User: How does a small helical protein grip a surface where greasy side chains lie among charged and polar ones? That is the problem at this site on EIZ39_09855, an RNA-binding protein from Bacillota.

Target: MSYEKVKQATQLTIGMKQTLKAVEQGMVKEVFVAKDADPKVTGKIALLCKEKNIPVEIVDSMKQLGKACGIEVGAATAAILIHE

Starting minibinder: SQHLQLEGYSEEERRKINRILRRLLFYYDRIEELKEELREEGYHHRELRKELRKIKRAIKKVFRRHPKHVEIIKEEAEKSDDEDQKDLIHYLYN

Backbone model:
């Protein structure tokens, strides 16, 4: 049901830059990382989330994550924000 | 920030506008990432260029399908001091 969480989220970041910024700011409830994404890209997010005790869920593909985010291209990562 | 306050819009309209904002911010972030990769990788120009074209087509589709929402984003982001929204405005007007 991972993709359904993303589809239903009202407060979401898409992509590496915005997700990293949100995690650093302490605004993230959960991070999603695509299994087929470049580990060089996703390793930074995984390390930071471990440091901050933020759950990370691995999802099947960038294509499916992008679709769940409502975009026309693949996404390596996305985050659901703490609802405020 | 990938969020606009959008005073005077219904909750449904605010959600739709902010979804479009998130898409545009992501797309322009990806363009800048791909440009940097092209500078570094040289050898993979064809695949990186293909991805860059894909992103640019996705942006054109947003402008074509949601012109009113793009105009709202332009107007509301101009009021913002958010650095990402200021960067986005530069792309949207150029």

Advisor: It has to cover the hydrophobic groups without stranding the charges. All structures and outcomes here are computed, with no assay behind them. Each mutant is built on the best design so far and compared with it, and only improvements carry forward.

User: Is F26→W/Y27→S/D29→E a downgrade? In the binder's first helix, F26 covers target I14, G15, I71, V73 and A75. Y27 touches I71 and V73 and hydrogen-bonds to the E72 backbone, while D29 pairs with K17 and Q18.

Advisor: Yes, a large predicted downgrade, and the binder finds no reliable placement. Changing both aromatics may wreck the hydrophobic contact, but the swaps cannot be judged separately.

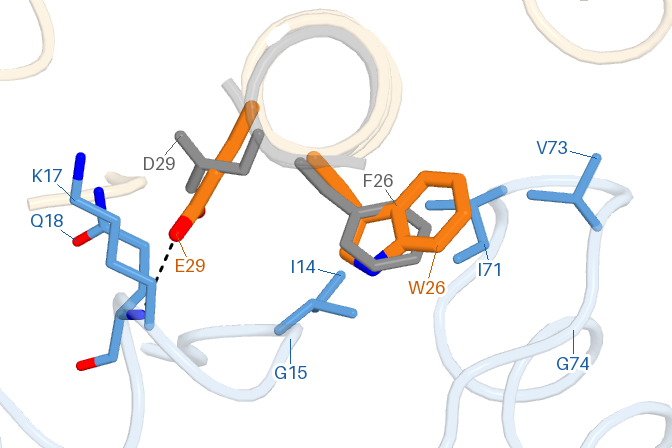
F26→W and D29→E near target I14, K17 and V73, with old side chains gray, new ones orange and target residues blue. Each close-up shows one of several predicted models, with close polar atoms joined by dashes; the text counts only contacts that most of the models share.

User: True or false: E33→S changes binding very little. E33, further along that helix, grazes target M16 and K17.

Advisor: False; predicted binding deteriorates. Serine makes no lasting contact. The glutamate may offer K17 a useful nearby negative charge.

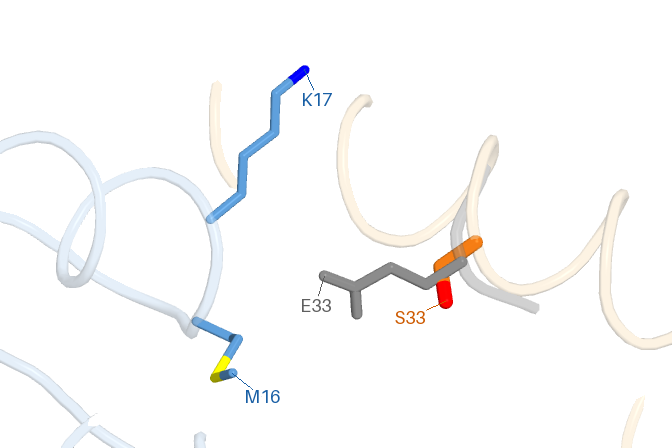
E33→S beside target M16 and K17.

User: What's the verdict on D29→M/K61→I? D29 forms a salt bridge with target K17, and K61, in the second helix, forms one with E72.

Advisor: Unfavourable, with much weaker predicted binding. Methionine rests against K17, isoleucine loses contact, and binder D84 also loses its bridge to K17. The combined loss of charge pairs probably hurts.

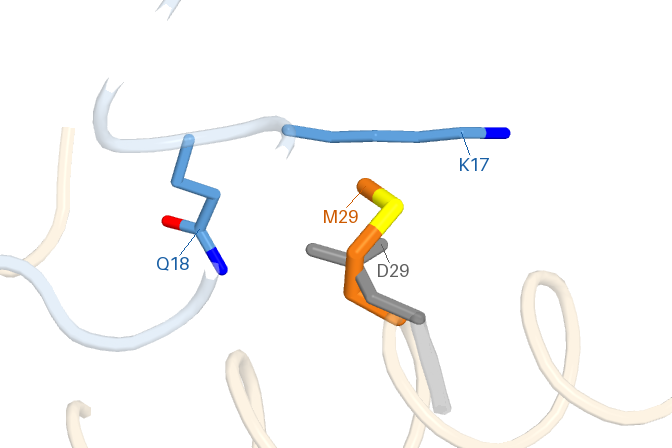
D29→M beside target K17 and Q18.

User: Is R15→Q/A58→K a step down? R15, in the first helix, brushes target T10; A58, in the second, has no stable contact.

Advisor: Yes, a predicted step down. Glutamine still brushes T10, while lysine touches V73 and bridges to E72. Those added contacts do not explain the decline.

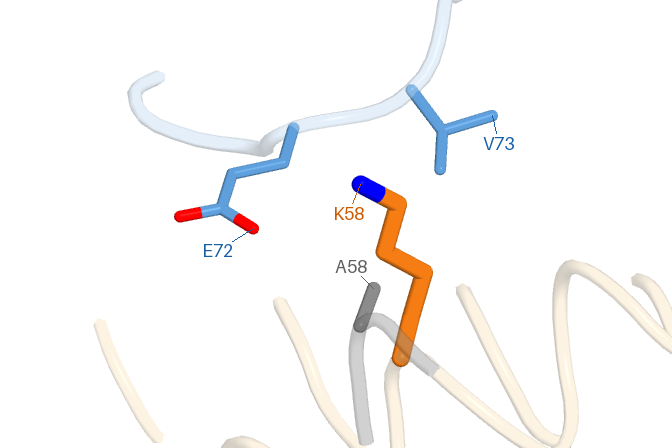
A58→K beside target E72 and V73.

User: True or false: H3→L makes little difference. H3, in the N-terminal loop, hardly reaches target Q11.

Advisor: False; predicted binding improves, and L3 is kept. Leucine lies against target Q11 and E84, although binder D29 loses its salt bridge. A nonpolar side chain probably settles better against this strand.

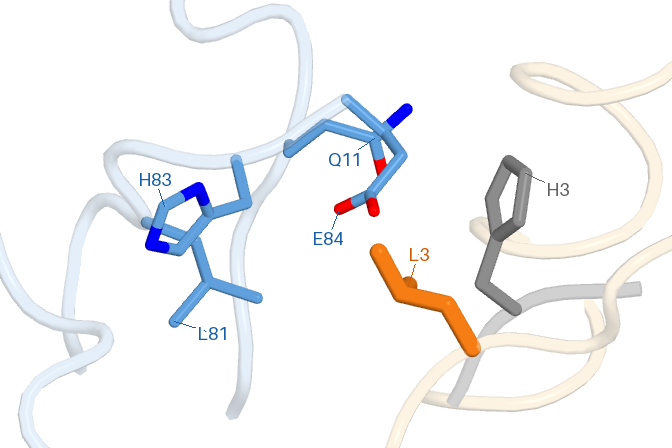
H3→L among target Q11, L81, H83 and E84.

User: How does Q2→V/R22→Q/K61→R fare? Q2 skims target T13, Q18, K21, A22 and Q25. R22, in the first helix, rests on L12 and T13, and K61 pairs with E72.

Advisor: Favourably: predicted binding improves, and all three carry forward. Valine nestles among target T13, K21, A22 and M27, its backbone hydrogen-bonding to Q25. Glutamine keeps T13, and arginine keeps E72. Binder L3 also reaches target M27. A better-seated N-terminus is a plausible reason, though no swap is isolated.

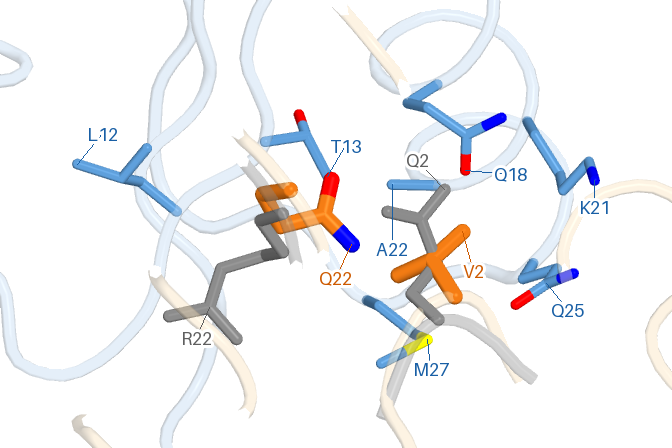
Q2→V and R22→Q near target L12, T13, K21, A22 and M27.

User: Should R15→N count as a downgrade? R15 now leans on target T10.

Advisor: No, essentially a lateral prediction, so R15 stays. Asparagine keeps T10 and adds a hydrogen bond to Q11, which may be worth little more than the bonds to water it replaces.

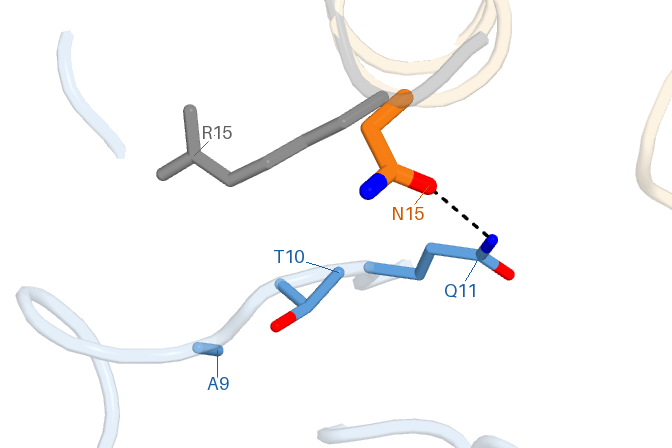
R15→N beside target A9, T10 and Q11.

User: True or false: K54→R hardly matters. K54, in the second helix, hydrogen-bonds to the backbone of target E72.

Advisor: True, as modelled. Arginine makes the same bond, so either basic side chain seems to serve.

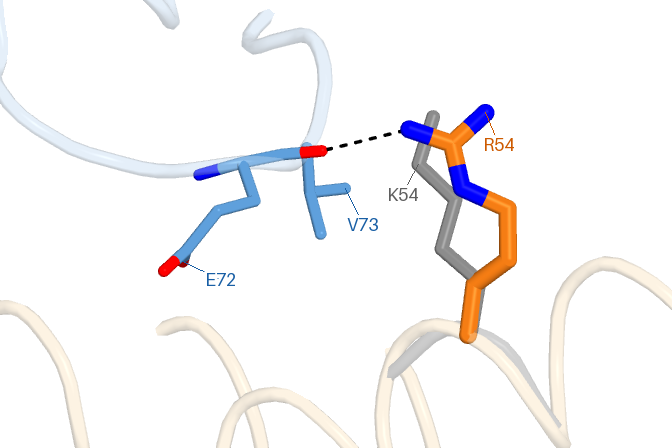
K54→R beside target E72 and V73.

User: What's the verdict on S1→F? The terminal serine only grazes target Q25 and M27.

Advisor: Unfavourable, with weaker predicted binding. The ring lands on M27, and binder L3 loses that contact, suggesting that the two compete.

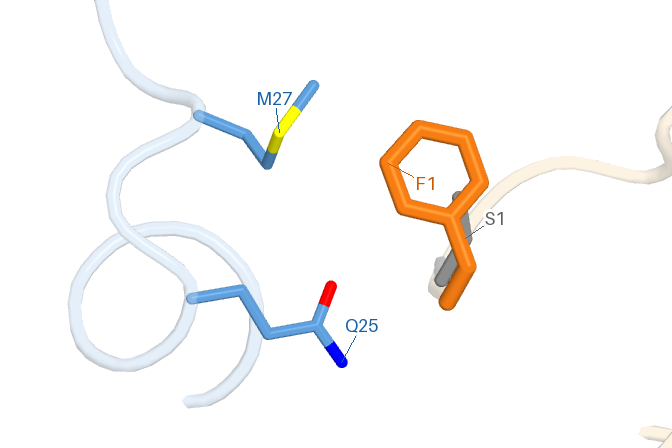
S1→F beside target Q25 and M27.

User: Is R14→Y/F26→E/E51→Q a downgrade? R14 and E51, in the first and second helices, brush target Q11 and V73 respectively. F26 fills the patch around I14 and I71.

Advisor: Yes, a large one by prediction. None of the new residues holds a contact. Putting a charge on a hydrophobic patch is the likeliest cause, though the other swaps could contribute.

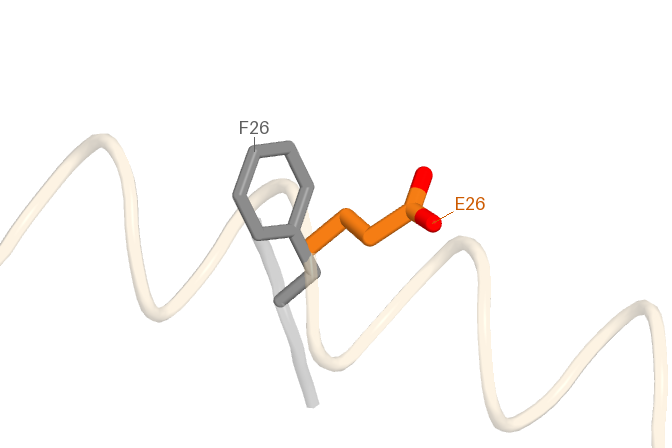
F26→E, with the old binder overlaid on the new pose and no target residues drawn.

User: True or false: L3→R leaves binding much the same. L3 now sits against target Q11, M27 and L81.

Advisor: False; computed binding deteriorates. Arginine keeps only M27, and binder V2 loses target T13, K21 and A22. New hydrogen bonds elsewhere do not compensate. The loop apparently needs nonpolar packing here.

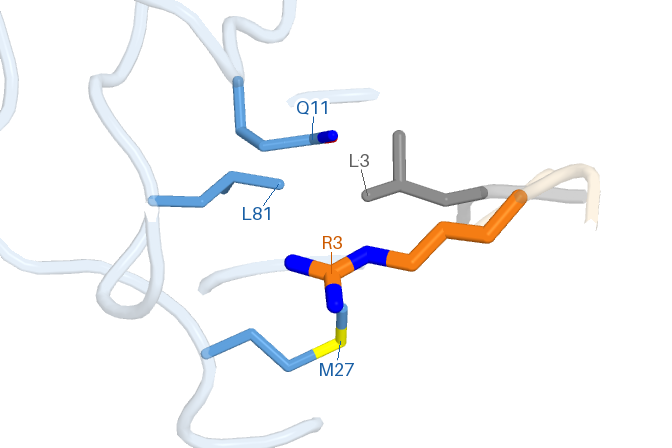
L3→R among target Q11, M27 and L81.

User: And the verdict on R23→I/D29→N? In the first helix, R23 lies on target I71 and D29 on K17.

Advisor: Favourable: predicted binding improves, and both join the best design so far. Each keeps its partner, while binder Y27 regains its bond to the target E72 backbone. Isoleucine plausibly suits greasy I71 better, and D29 had already lost its salt bridge, but either swap could be responsible.

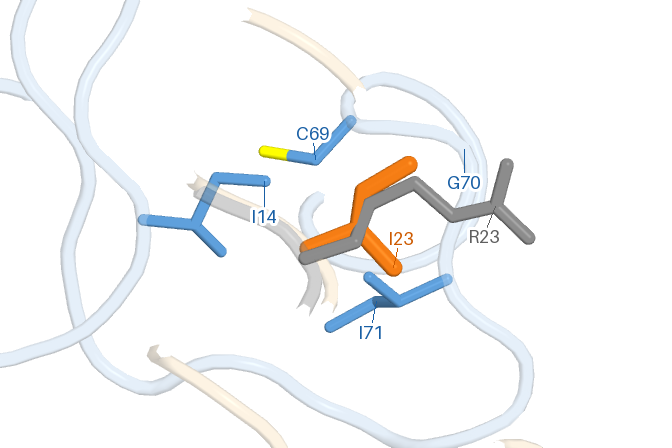
R23→I near target I14, C69, G70 and I71.

User: Is Q22→I a step backward? Q22 touches target T13 and I14.

Advisor: Yes, the prediction worsens. Isoleucine keeps both contacts, but binder V2 loses T13. Its branched shape may disturb the packing along that strand.

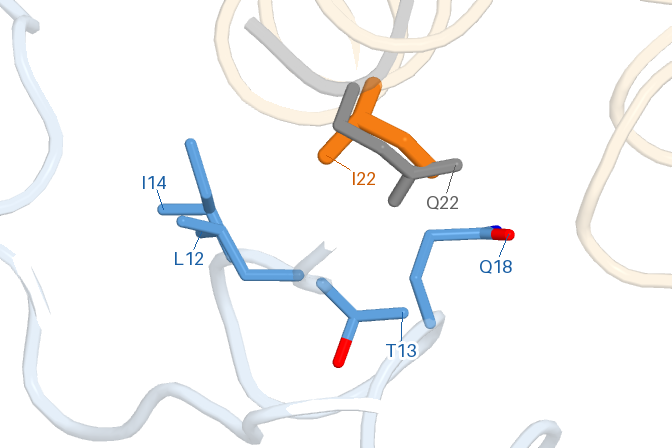
Q22→I beside target L12, T13, I14 and Q18.

User: True or false: R65→N has little effect. R65, in the second helix, bridges to target E72.

Advisor: True, by prediction. The bridge disappears, but binder R61 may be partner enough for E72.

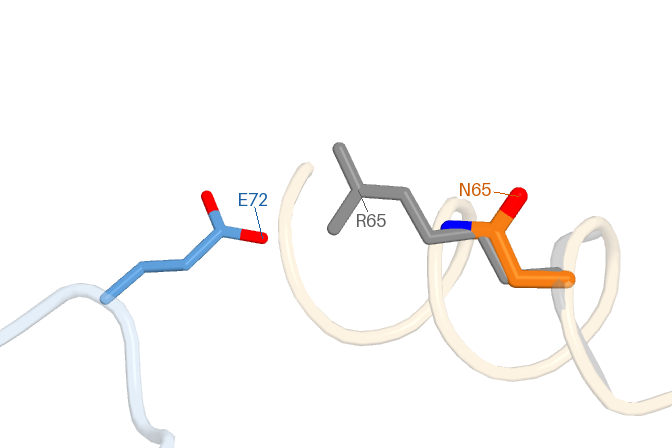
R65→N near target E72.

User: How does S1→H/R14→L come out? S1 skims target Q25 and M27, and R14 skims Q11.

Advisor: Unfavourably, with weaker modelled binding. Histidine rests on M27, leucine makes no lasting contact, and binder V2 loses target T13. A ring at position 1 may again unsettle the loop, though R14→L could share the blame.

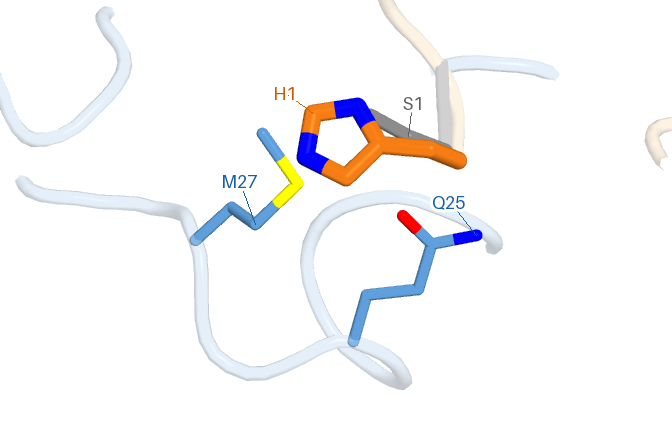
S1→H beside target Q25 and M27.

User: Is V2→T/L3→Q/Y27→F a downgrade? V2 and L3 together cover target Q11, T13, K21, A22, M27 and L81. Y27 touches I71 and bonds to the E72 backbone.

Advisor: Yes, a predicted downgrade. Threonine keeps only T13, and glutamine loses M27. Phenylalanine gains V73 but lacks the hydroxyl for the hydrogen bond. A more polar loop and the missing bond may both cost something.

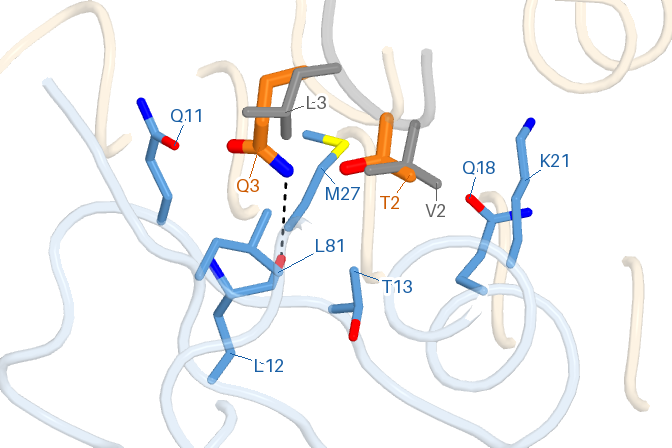
V2→T and L3→Q near target Q11, T13, K21, M27 and L81.

User: True or false: R61→Q changes little. R61 forms a salt bridge with target E72.

Advisor: True; predicted binding holds, although glutamine loses the contact. Binder R65 is still present, so the two arginines may back each other up.

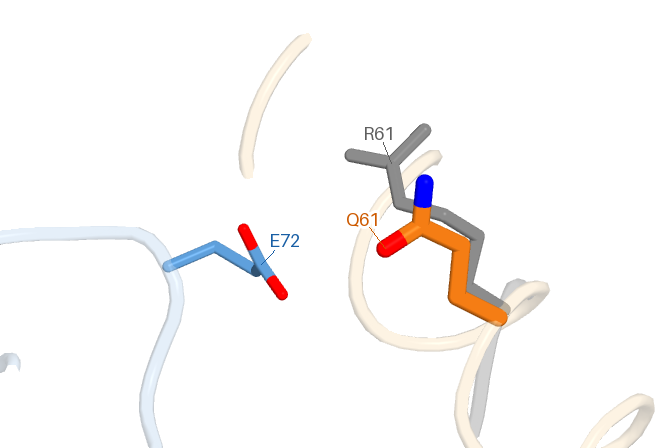
R61→Q near target E72.

User: What's the verdict on S1→A/F26→W? S1 brushes target Q25 and M27, while F26 contacts I14, G15, I71, V73 and A75.

Advisor: Unfavourable, with far weaker predicted binding. Alanine still brushes Q25. Tryptophan loses G15 and A75, and binder N29 leaves target K17. The larger ring probably cannot sit as deeply, although it is never tested alone.

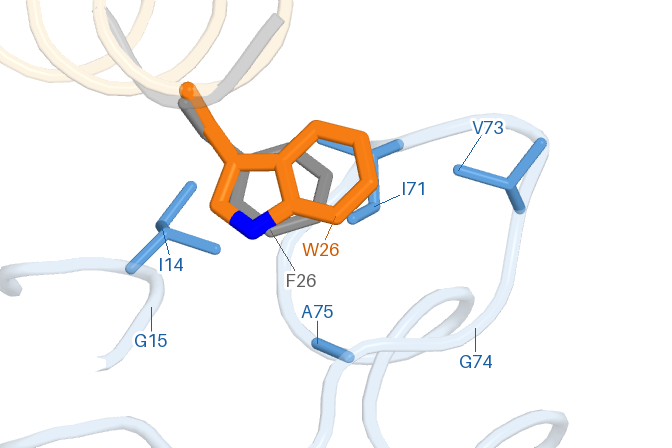
F26→W among target I14, G15, I71, V73 and A75.

User: Which design comes out best overall?

Advisor: The one carrying Q2→V/H3→L/R22→Q/R23→I/D29→N/K61→R, which is predicted to bind far better than the start.

Final sequence: SVLLQLEGYSEEERRKINRILQILLFYYNRIEELKEELREEGYHHRELRKELRKIKRAIKRVFRRHPKHVEIIKEEAEKSDDEDQKDLIHYLYN

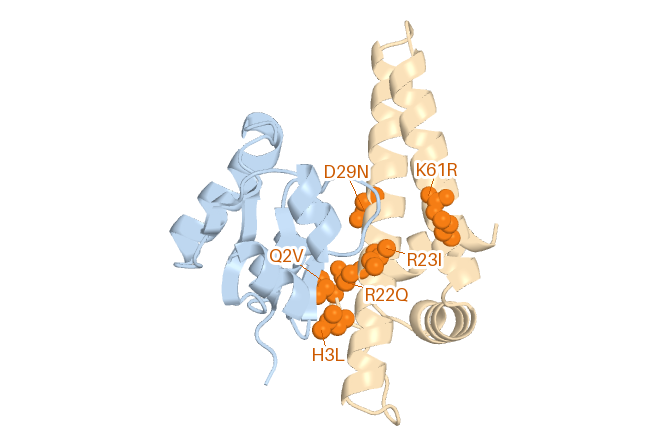
The final complex, with the target pale blue, the binder pale orange and the changed side chains as orange spheres.

User: So what does this target want from a binder?

Advisor: The predictions favor two hydrophobic anchors. One is binder F26, over target I14, G15, I71, V73 and A75, supported by I23 and Y27. Every mutant replacing F26 fares far worse, though each carries other swaps. The second is binder V2 and L3, compact nonpolar residues spanning target Q11, T13, A22, M27 and L81.

Around these, the predictions favor glutamine over isoleucine at binder position 22, and acidic residues near the target's lysines: E33 near K17, D82 against K21, and D84 against both, although D82 and D84 are never varied. Target E72 pairs with binder R61 and R65, either of which seems dispensable alone.

Avoid rings at position 1, polar or charged residues at 3, and extra bulk or charge at 26. An added hydrogen bond or salt bridge does not by itself promise better predicted binding.